# Side-chain changes in an antibody Fv directed at a bacterial MpsC domain protein

The target is a bacterial Na+-translocating membrane potential-generating system MpsC domain-containing protein.

Target sequence: MTKGQIEAKISEAVSKFEIEYMGRGPKQIKTIITEDIIVVRLIGFLSPTEKKLAQTKEGIELIKKVRATLFENAKDDLANLIKQVIDVDIAGIYSDVNTVNGEKVIVITLNENLEKKLSQ

Starting Fv, numbered sequentially along each chain: VH: QVQLVQSGAEVKKPGASVKVSCKASGYIGISSFIHWVRQAPGQGLEWMGYIILRTGITKYNEKFKGKATMTSDTSASTAYMELSSLRSDDTAVYYCARPDSDEGLAMAYWGQGTTVTVSS VL: DIVMTQSPSTLSASVGDRVTITCKASQSIGDFLAWYQQKPGKAPKLLISDATTLQSGVPSRFSGSGSGTEFTLTISSLQPDDFATYFCQQYYSLPYTFGQGTKLEIK

The two are predicted to dock like this:
């Protein structure tokens, strides 16, 4: 399959993960495969409740603590969903949220150069 | 359709403990706060603390640290509050309450209340 | 702790009257303010969230106003169902706190 088709399938897998484990999906999701890295940007993921919390320092800390706790508990399930789309091993999965702009980034590092593999 | 159903009334002697349950139905989001609020006879409302069901993260009103212990069972969608070393001035109605998970922070849903009576 | 002070503590009024209840915060809470109605033997009911937002199913004769430190709950034309105790509550800073309540009685 093309690089773009794999990027779209990864976006679908991450969206499924967010709905199932985080309670809601993002408004937009963009996936980029570059070298041995997959970068997933999730845009518009904060709920109205979280947007209200984000107006205070205590609320920001709470959002980050809750989402980090849930992510760590479900990390392996995300890895399994992504492995159904790609045929290279995952070296690591990382994430953070930006409560100011409502954006989340997931970075997936791989044991091989997937971009090069897909161009062949 | 969110509902909060609490355990029944309790009569206890001083020095005993009591565990009140609060079962939530309907959608449980990642920021599903369950608040505990007490109301002594003829008195106003007093916030005791909250627990977030899916993570077990708690915050207590300092007044009730050591008196109240909040726990949760996410698989049963149930929050618990245990009151220890009961005294006659712990006699009150204890409510659980929650915001809409995705739509704000104010306590949109309330349990029916659990009356705890402490008498010798 | 943020102290929420309601006035008056008790209010006597007739059906059809316009009623105003005020709530003062000891420091700014922005719009992190809710109003609840409570009838004897019943749990509180949310009327207004975020100072001004009317909750679904709440009659339009109820309105909230204010921000920062002063807030007002207004009932434009009292109905028999409105005789109850009213509480404001802040959720800006821990611990969350309620006002002492305003009992609205029939005159």
């Amino acid at each position: 399959m093309t690089k773009g088709q794999i990027e779209a399938k990864i976006s679908e897998a991450v969206s499924k993960f967010e709905i199932e484990y985080m309670g809601r999906g993002p408004k937009q999701i963009k996936t980029i495969i570059t070298e041995d890295i997959i970068v997933v940007r999730l845009i518009g993921f904060l709920s109205p409740t979280e947007k209200k919390l984000a107006q205070t320092k205590e609320g920001i800390e709470l959002i980050k603590k809750v989402r980090a706790t849930l992510f760590e508990n479900a990390k392996d399930d995300l890895a399994n969903l992504i492995k159904q789309v790609i045929d290279v091993d995952i070296a690591g999965i990382y994430s953070d949220v930006n409560t100011v702009n409502g954006e989340k980034v997931i970075v997936i590092t791989l044991n091989e150069n997937l971009e090069k593999k897909l161009s062949q | 359709q969110v509902q909060l159903v609490q355990s029944g009334a309790e009569v206890k002697k001083p020095g005993a403990s009591v565990k009140v349950s609060c079962k939530a139905s309907g959608y449980i989001g990642i920021s599903s706060f369950i608040h505990w609020v007490r109301q002594a006879p003829g008195q106003g409302l007093e916030w005791m603390g909250y627990i977030i069901l899916r993570t077990g993260i708690t915050k207590y009103n300092e007044k009730f640290k050591g008196k109240a212990t909040m726990t949760s069972d996410t698989s049963a969608s149930t929050a618990y509050m245990e009151l220890s070393s009961l005294r006659s001035d712990d006699t009150a109605v204890y409510y659980c309450a929650r915001p809409d998970s995705d739509e704000g922070l104010a306590m949109a849903y309330w349990g029916q209340g659990t009356t705890v009576t402490v008498s010798s | 702790d943020i102290v929420m002070t309601q006035s008056p503590s008790t209010l006597s009024a007739s059906v059809g009257d316009r009623v105003t209840i005020t709530c003062k915060a000891s420091q700014s809470i922005g719009d992190f303010l809710a109003w609840y109605q409570q009838k004897p033997g019943k749990a509180p009911k949310l009327l207004i969230s975020d100072a001004t937002t009317l909750q679904s199913g709440v009659p339009s004769r109820f309105s909230g106003s204010g921000s920062g430190t002063e807030f007002t709950l207004t009932i434009s034309s009292l109905q028999p169902d409105d005789f109850a105790t009213y509480f404001c509550q802040q959720y800006y800073s821990l611990p969350y706190t309620f006002g002492q309540g305003t009992k609205l009685e029939i005159k």

All structures and effects on binding described here are computed predictions, presumably reasonable estimates but not measurements.

## 1. Heavy-chain L105W

The change L105W in CDR-H3 is expected to reduce affinity greatly. In the starting design, heavy-chain Leu105 rests against Lys52 and Leu53 on a target helix. With tryptophan there, the antibody cannot be placed reliably on the target, perhaps because the indole is too large for the space. The starting design remains the parent.

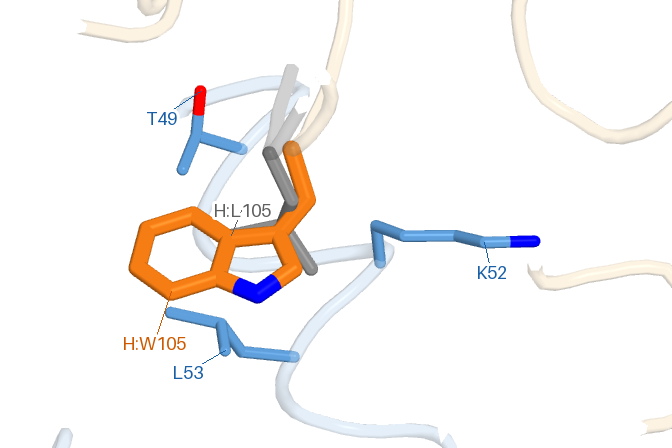
Heavy-chain L105W, with the old side chain in gray, the new one in orange, and target Thr49, Lys52 and Leu53 in blue. Throughout, dashed lines are the polar contacts of just the one model drawn; the text counts only contacts that most of the models share.

## 2. Heavy-chain I52L

In CDR-H2, I52L is expected to enhance affinity, and this variant becomes the parent. Both isomers lie against target Leu62, so the contacts do not explain the gain. Moving the branch one carbon away from the backbone may simply give a better fit.

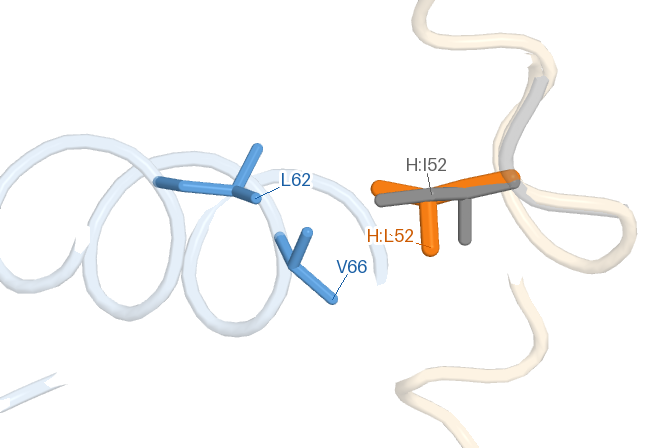
Heavy-chain I52L beside target Leu62 and Val66.

## 3. Heavy-chain T55S and G104K, light-chain D50N and S93G

Together, these four changes are expected to reduce affinity sharply, and none is kept. In the parent, heavy-chain Thr55 sits against target Val66, Thr69 and Leu70, and the backbone of heavy-chain Gly104 hydrogen-bonds to target Thr49. Light-chain Asp50 forms a salt bridge with target Lys52, while light-chain Ser93 only grazes target Glu58. The variant has no dependable binding geometry. Crowding at the glycine position and loss of the aspartate's charge are plausible causes, but neither is isolated.

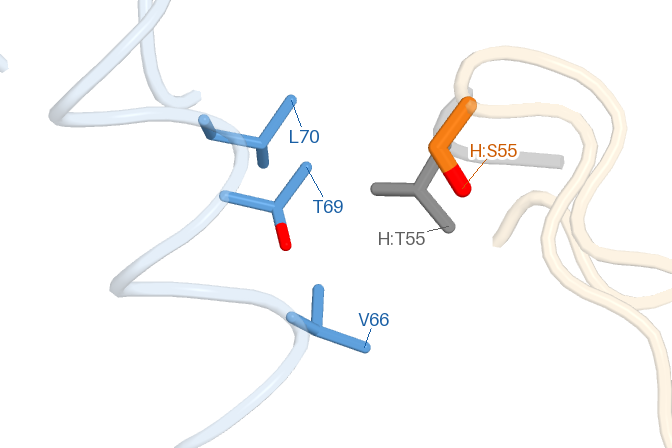
Heavy-chain T55S, superimposed on the parent's pose, near target Val66, Thr69 and Leu70.

## 4. Heavy-chain S31K, I57F and E103F, light-chain F32L

A large reduction in affinity is expected from this combination, so the parent stands. Heavy-chain Ser31 originally brushes target Thr49 and Glu50, heavy-chain Ile57 meets target Lys65 and Val66, and the heavy-chain Glu103 backbone bonds to Thr49. Light-chain Phe32 covers target Lys52, Gln55 and Thr56. No reliable complex emerges for the variant, and the effects of altered charge and bulk cannot be separated.

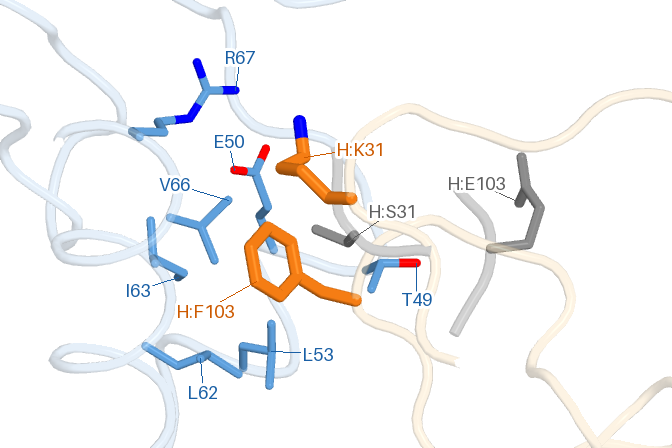
Heavy-chain E103F and S31K, laid onto the parent's pose, with target residues including Thr49, Glu50, Leu53 and Val66.

## 5. Heavy-chain A106G

A106G is expected to reduce affinity and is set aside. Neither residue at this CDR-H3 position touches the target steadily, but contacts shift elsewhere. Heavy-chain Glu103 loses its backbone hydrogen bond to target Thr49, while heavy-chain Ser101 gains one. Heavy-chain Asp102 forms a salt bridge with target Arg24, and light-chain Leu94 settles against target Glu58. The cost may lie in greater loop flexibility, which the new contacts do not offset.

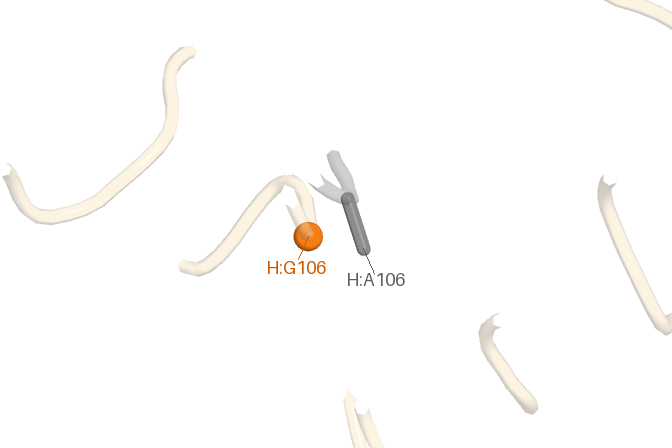
Heavy-chain A106G, with no target residue near enough to be drawn.

## 6. Heavy-chain I30Y

Affinity is expected to fall with I30Y in CDR-H1, and isoleucine stays. Heavy-chain Ile30 nestles against target Met22, Arg67 and Leu70. Tyrosine keeps the Arg67 and Leu70 contacts, reaches target Glu50 and Val66, and hydrogen-bonds to Glu50 and Arg67, but gives up Met22. The new bonds may not repay that loss and the cost of removing water from polar groups.

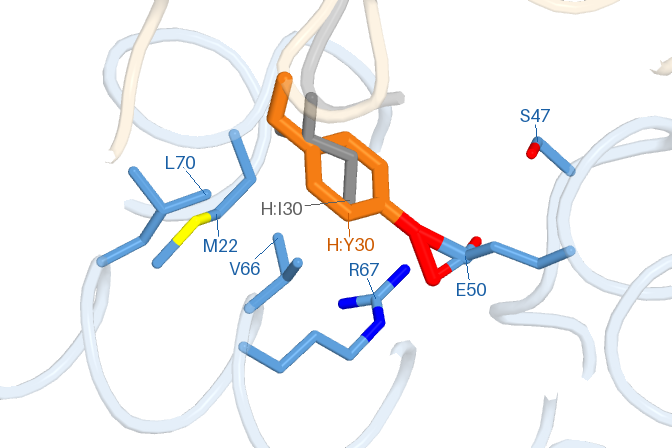
Heavy-chain I30Y among target Met22, Glu50, Val66, Arg67 and Leu70.

## 7. Light-chain L94K

The CDR-L3 change L94K is expected to reduce affinity severely and is dropped. Light-chain Leu94 hydrogen-bonds through its backbone to target Glu58. A lysine might seem to complement that glutamate, yet the variant finds no well-defined placement. A backbone contact does not explain this sensitivity, although the leucine side chain might support the loop's shape.

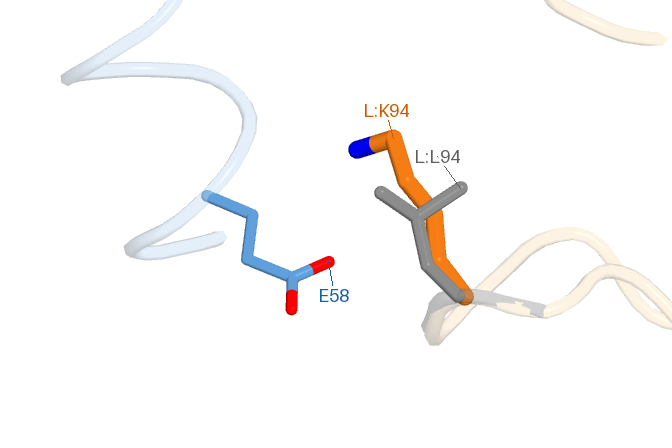
Light-chain L94K, superimposed on the parent's pose, beside target Glu58.

## 8. Heavy-chain L105D

With L105D, expected affinity is greatly reduced, and the parent is retained. Aspartate replaces the leucine that lies on target Lys52 and Leu53, and no trustworthy complex is predicted. Any attraction to the lysine presumably fails to replace nonpolar packing. Taken with L105W, this suggests that the site needs both moderate size and hydrophobicity.

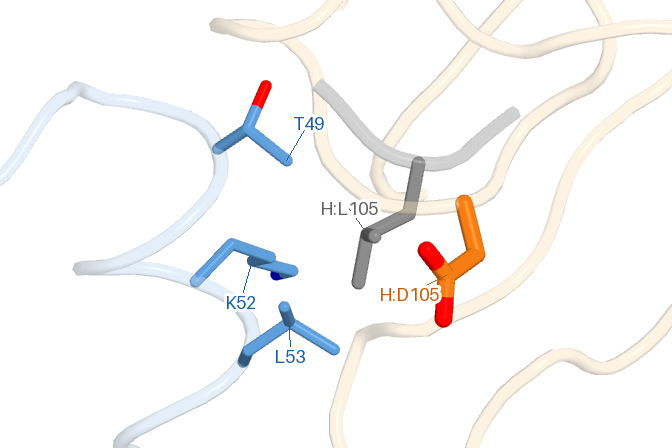
Heavy-chain L105D, laid onto the parent's pose, with target Thr49, Lys52 and Leu53.

## 9. Heavy-chain L52V

Shortening this CDR-H2 side chain through L52V is expected to reduce affinity markedly, so leucine remains. Valine touches target Val66 instead of Leu62, and heavy-chain Tyr50 takes up contact with Leu62. Heavy-chain Glu103 also loses its backbone bond to target Thr49. Since valine and isoleucine both fare worse than leucine, branching next to the backbone may be unfavorable here, with valine's shorter reach adding to the cost.

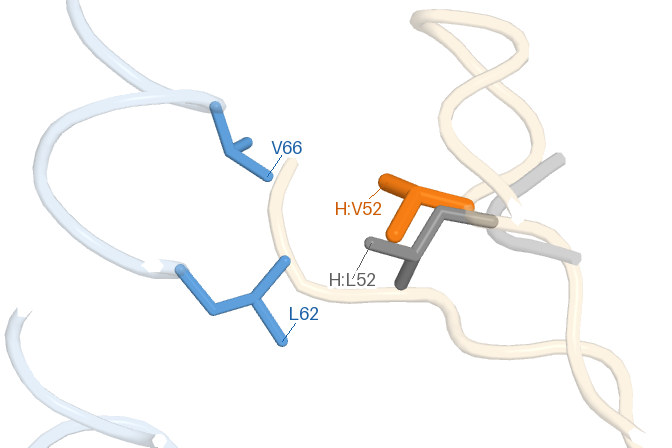
Heavy-chain L52V next to target Leu62 and Val66.

## 10. Heavy-chain S31L

S31L in CDR-H1 is expected to enhance affinity and is carried into the new parent. Where serine only skims target Thr49 and Glu50, leucine packs against target Glu50, Leu53 and Val66. It probably fills a partly hydrophobic space on this helical surface that the small, polar serine leaves open.

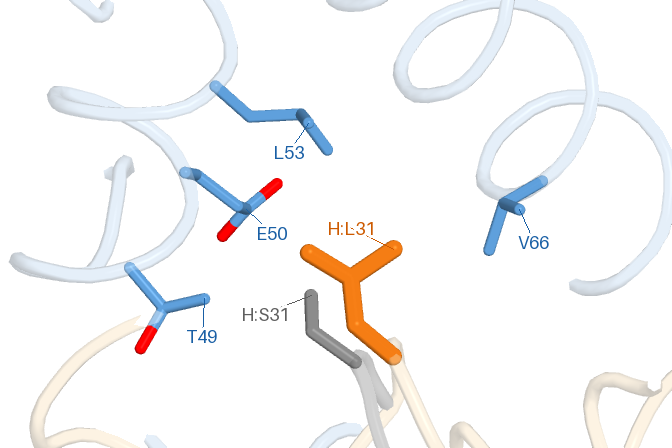
Heavy-chain S31L with target Thr49, Glu50, Leu53 and Val66.

## 11. Heavy-chain S101D

The change S101D is expected to leave affinity about the same and is not adopted. Heavy-chain Ser101 has only marginal contact with target Thr49, whereas the aspartate bonds to it through its own backbone. Heavy-chain Leu31 also gains contact with Thr49. These additions apparently bring little net benefit.

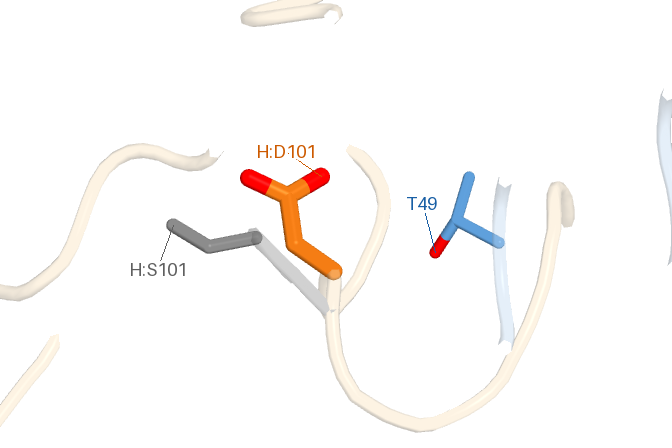
Heavy-chain S101D beside target Thr49.

## 12. Heavy-chain E103Y

Little difference in affinity is expected from E103Y, and the parent is unchanged. Tyrosine preserves the backbone hydrogen bond to target Thr49 and adds packing against target Pro48. Nearby, heavy-chain Asp102 meets target Ser47, and in CDR-H2, heavy-chain Thr55 gains contact with target Val66. Reliance on a backbone bond may be why position 103 accepts such different side chains.

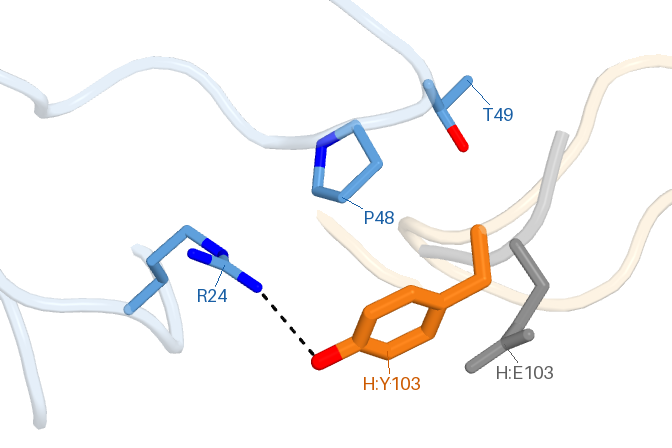
Heavy-chain E103Y near target Arg24, Pro48 and Thr49.

## 13. Heavy-chain P99T, S101D, D102E and A106G

These four CDR-H3 changes are jointly expected to enhance affinity, and all pass into the parent. Heavy-chain residues 101 and 102 previously touch the target only lightly. Now the Asp101 backbone hydrogen-bonds to target Ser47 and Thr49, while the longer Glu102 forms a salt bridge with target Arg24 and rests on target Pro48. Heavy-chain positions 99 and 106 make no steady contact before or after, and heavy-chain Leu52 eases away from target Leu62.

No single change can take the credit. On earlier parents, S101D alone is neutral and A106G alone is unfavorable, so the gain may come from the other changes or from the loop adjusting as a whole.

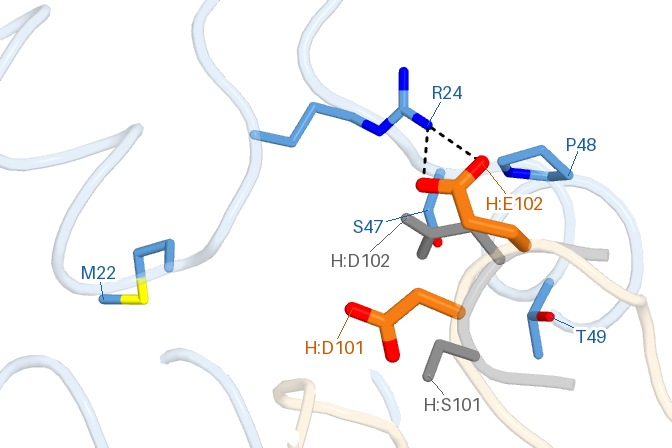
Heavy-chain D102E and S101D with target Met22, Arg24, Ser47, Pro48 and Thr49.

## 14. Heavy-chain L52D

L52D is expected to reduce affinity and is not kept. In this parent, heavy-chain Leu52 only grazes target Leu62 and Val66, and aspartate makes no lasting contact. Heavy-chain Phe33 and Thr55 gain packing against Val66 as heavy-chain Leu31 loses it, and heavy-chain Ile30 reaches target Glu50. The salt bridge between light-chain Asp50 and target Lys52 disappears. A carboxylate probably suits this nonpolar patch poorly. The penalty is milder than valine's, but the parents differ, which prevents a direct comparison.

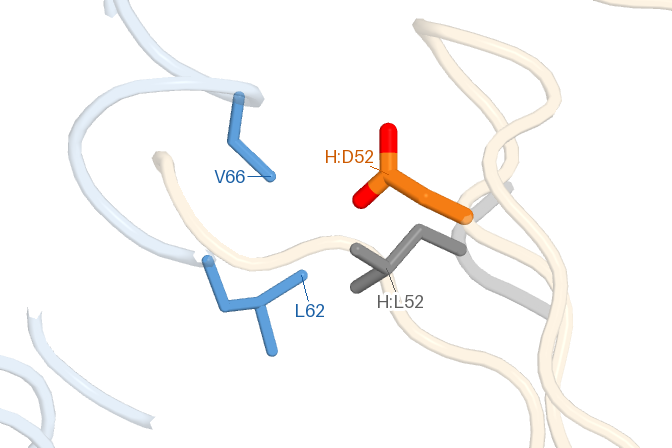
Heavy-chain L52D near target Leu62 and Val66.

## The resulting design and what the target favors

The best design comes from trial 13 and carries heavy-chain S31L, I52L, P99T, S101D, D102E and A106G, with the light chain unaltered. Its interface is predicted with confidence, and its expected affinity is far above that of the starting design.

Final sequence: VH: QVQLVQSGAEVKKPGASVKVSCKASGYIGILSFIHWVRQAPGQGLEWMGYILLRTGITKYNEKFKGKATMTSDTSASTAYMELSSLRSDDTAVYYCARTDDEEGLGMAYWGQGTTVTVSS VL: DIVMTQSPSTLSASVGDRVTITCKASQSIGDFLAWYQQKPGKAPKLLISDATTLQSGVPSRFSGSGSGTEFTLTISSLQPDDFATYFCQQYYSLPYTFGQGTKLEIK

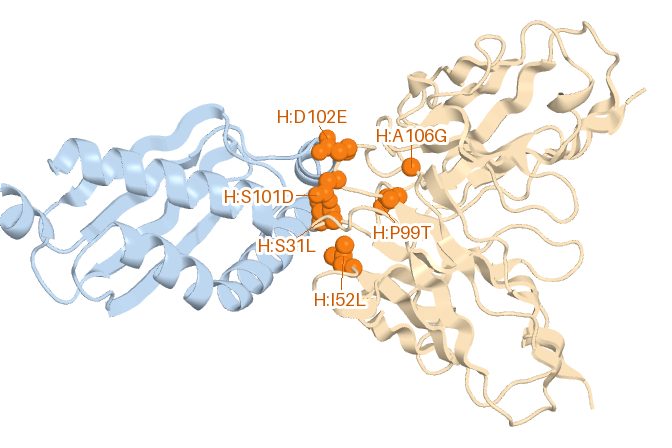
The whole final complex, with the target in pale blue, the antibody in pale orange, and side chains that differ from the start as orange spheres.

The predictions favor medium-sized aliphatic side chains against the target's helices. Heavy-chain Ile30 covers target Met22, Arg67 and Leu70, heavy-chain Leu31 spans target Leu53 and Val66, and heavy-chain Leu105 lies on target Lys52 and Leu53. Leucine is also the preferred residue among those tried at heavy-chain position 52. Heavy-chain Phe33, Thr55 and Ile57 and light-chain Phe32 and Tyr92 extend the packing, though none is tested alone.

The favored polar contacts join the CDR-H3 backbone to target Ser47 and Thr49, and heavy-chain Arg54 to the backbone of target Tyr21. Acidic side chains meet basic ones, with light-chain Asp31 and Asp50 at target Lys52 and heavy-chain Glu102 at target Arg24. Heavy-chain positions 101 and 103 tolerate the single changes tried.

In the heavy chain, the predictions argue against tryptophan or aspartate at 105, valine or aspartate at 52, tyrosine at 30, and glycine at 106 on its own. They also disfavor lysine at light-chain 94. Overall, they reward well-fitted nonpolar side chains more consistently than added hydrogen bonds or charges.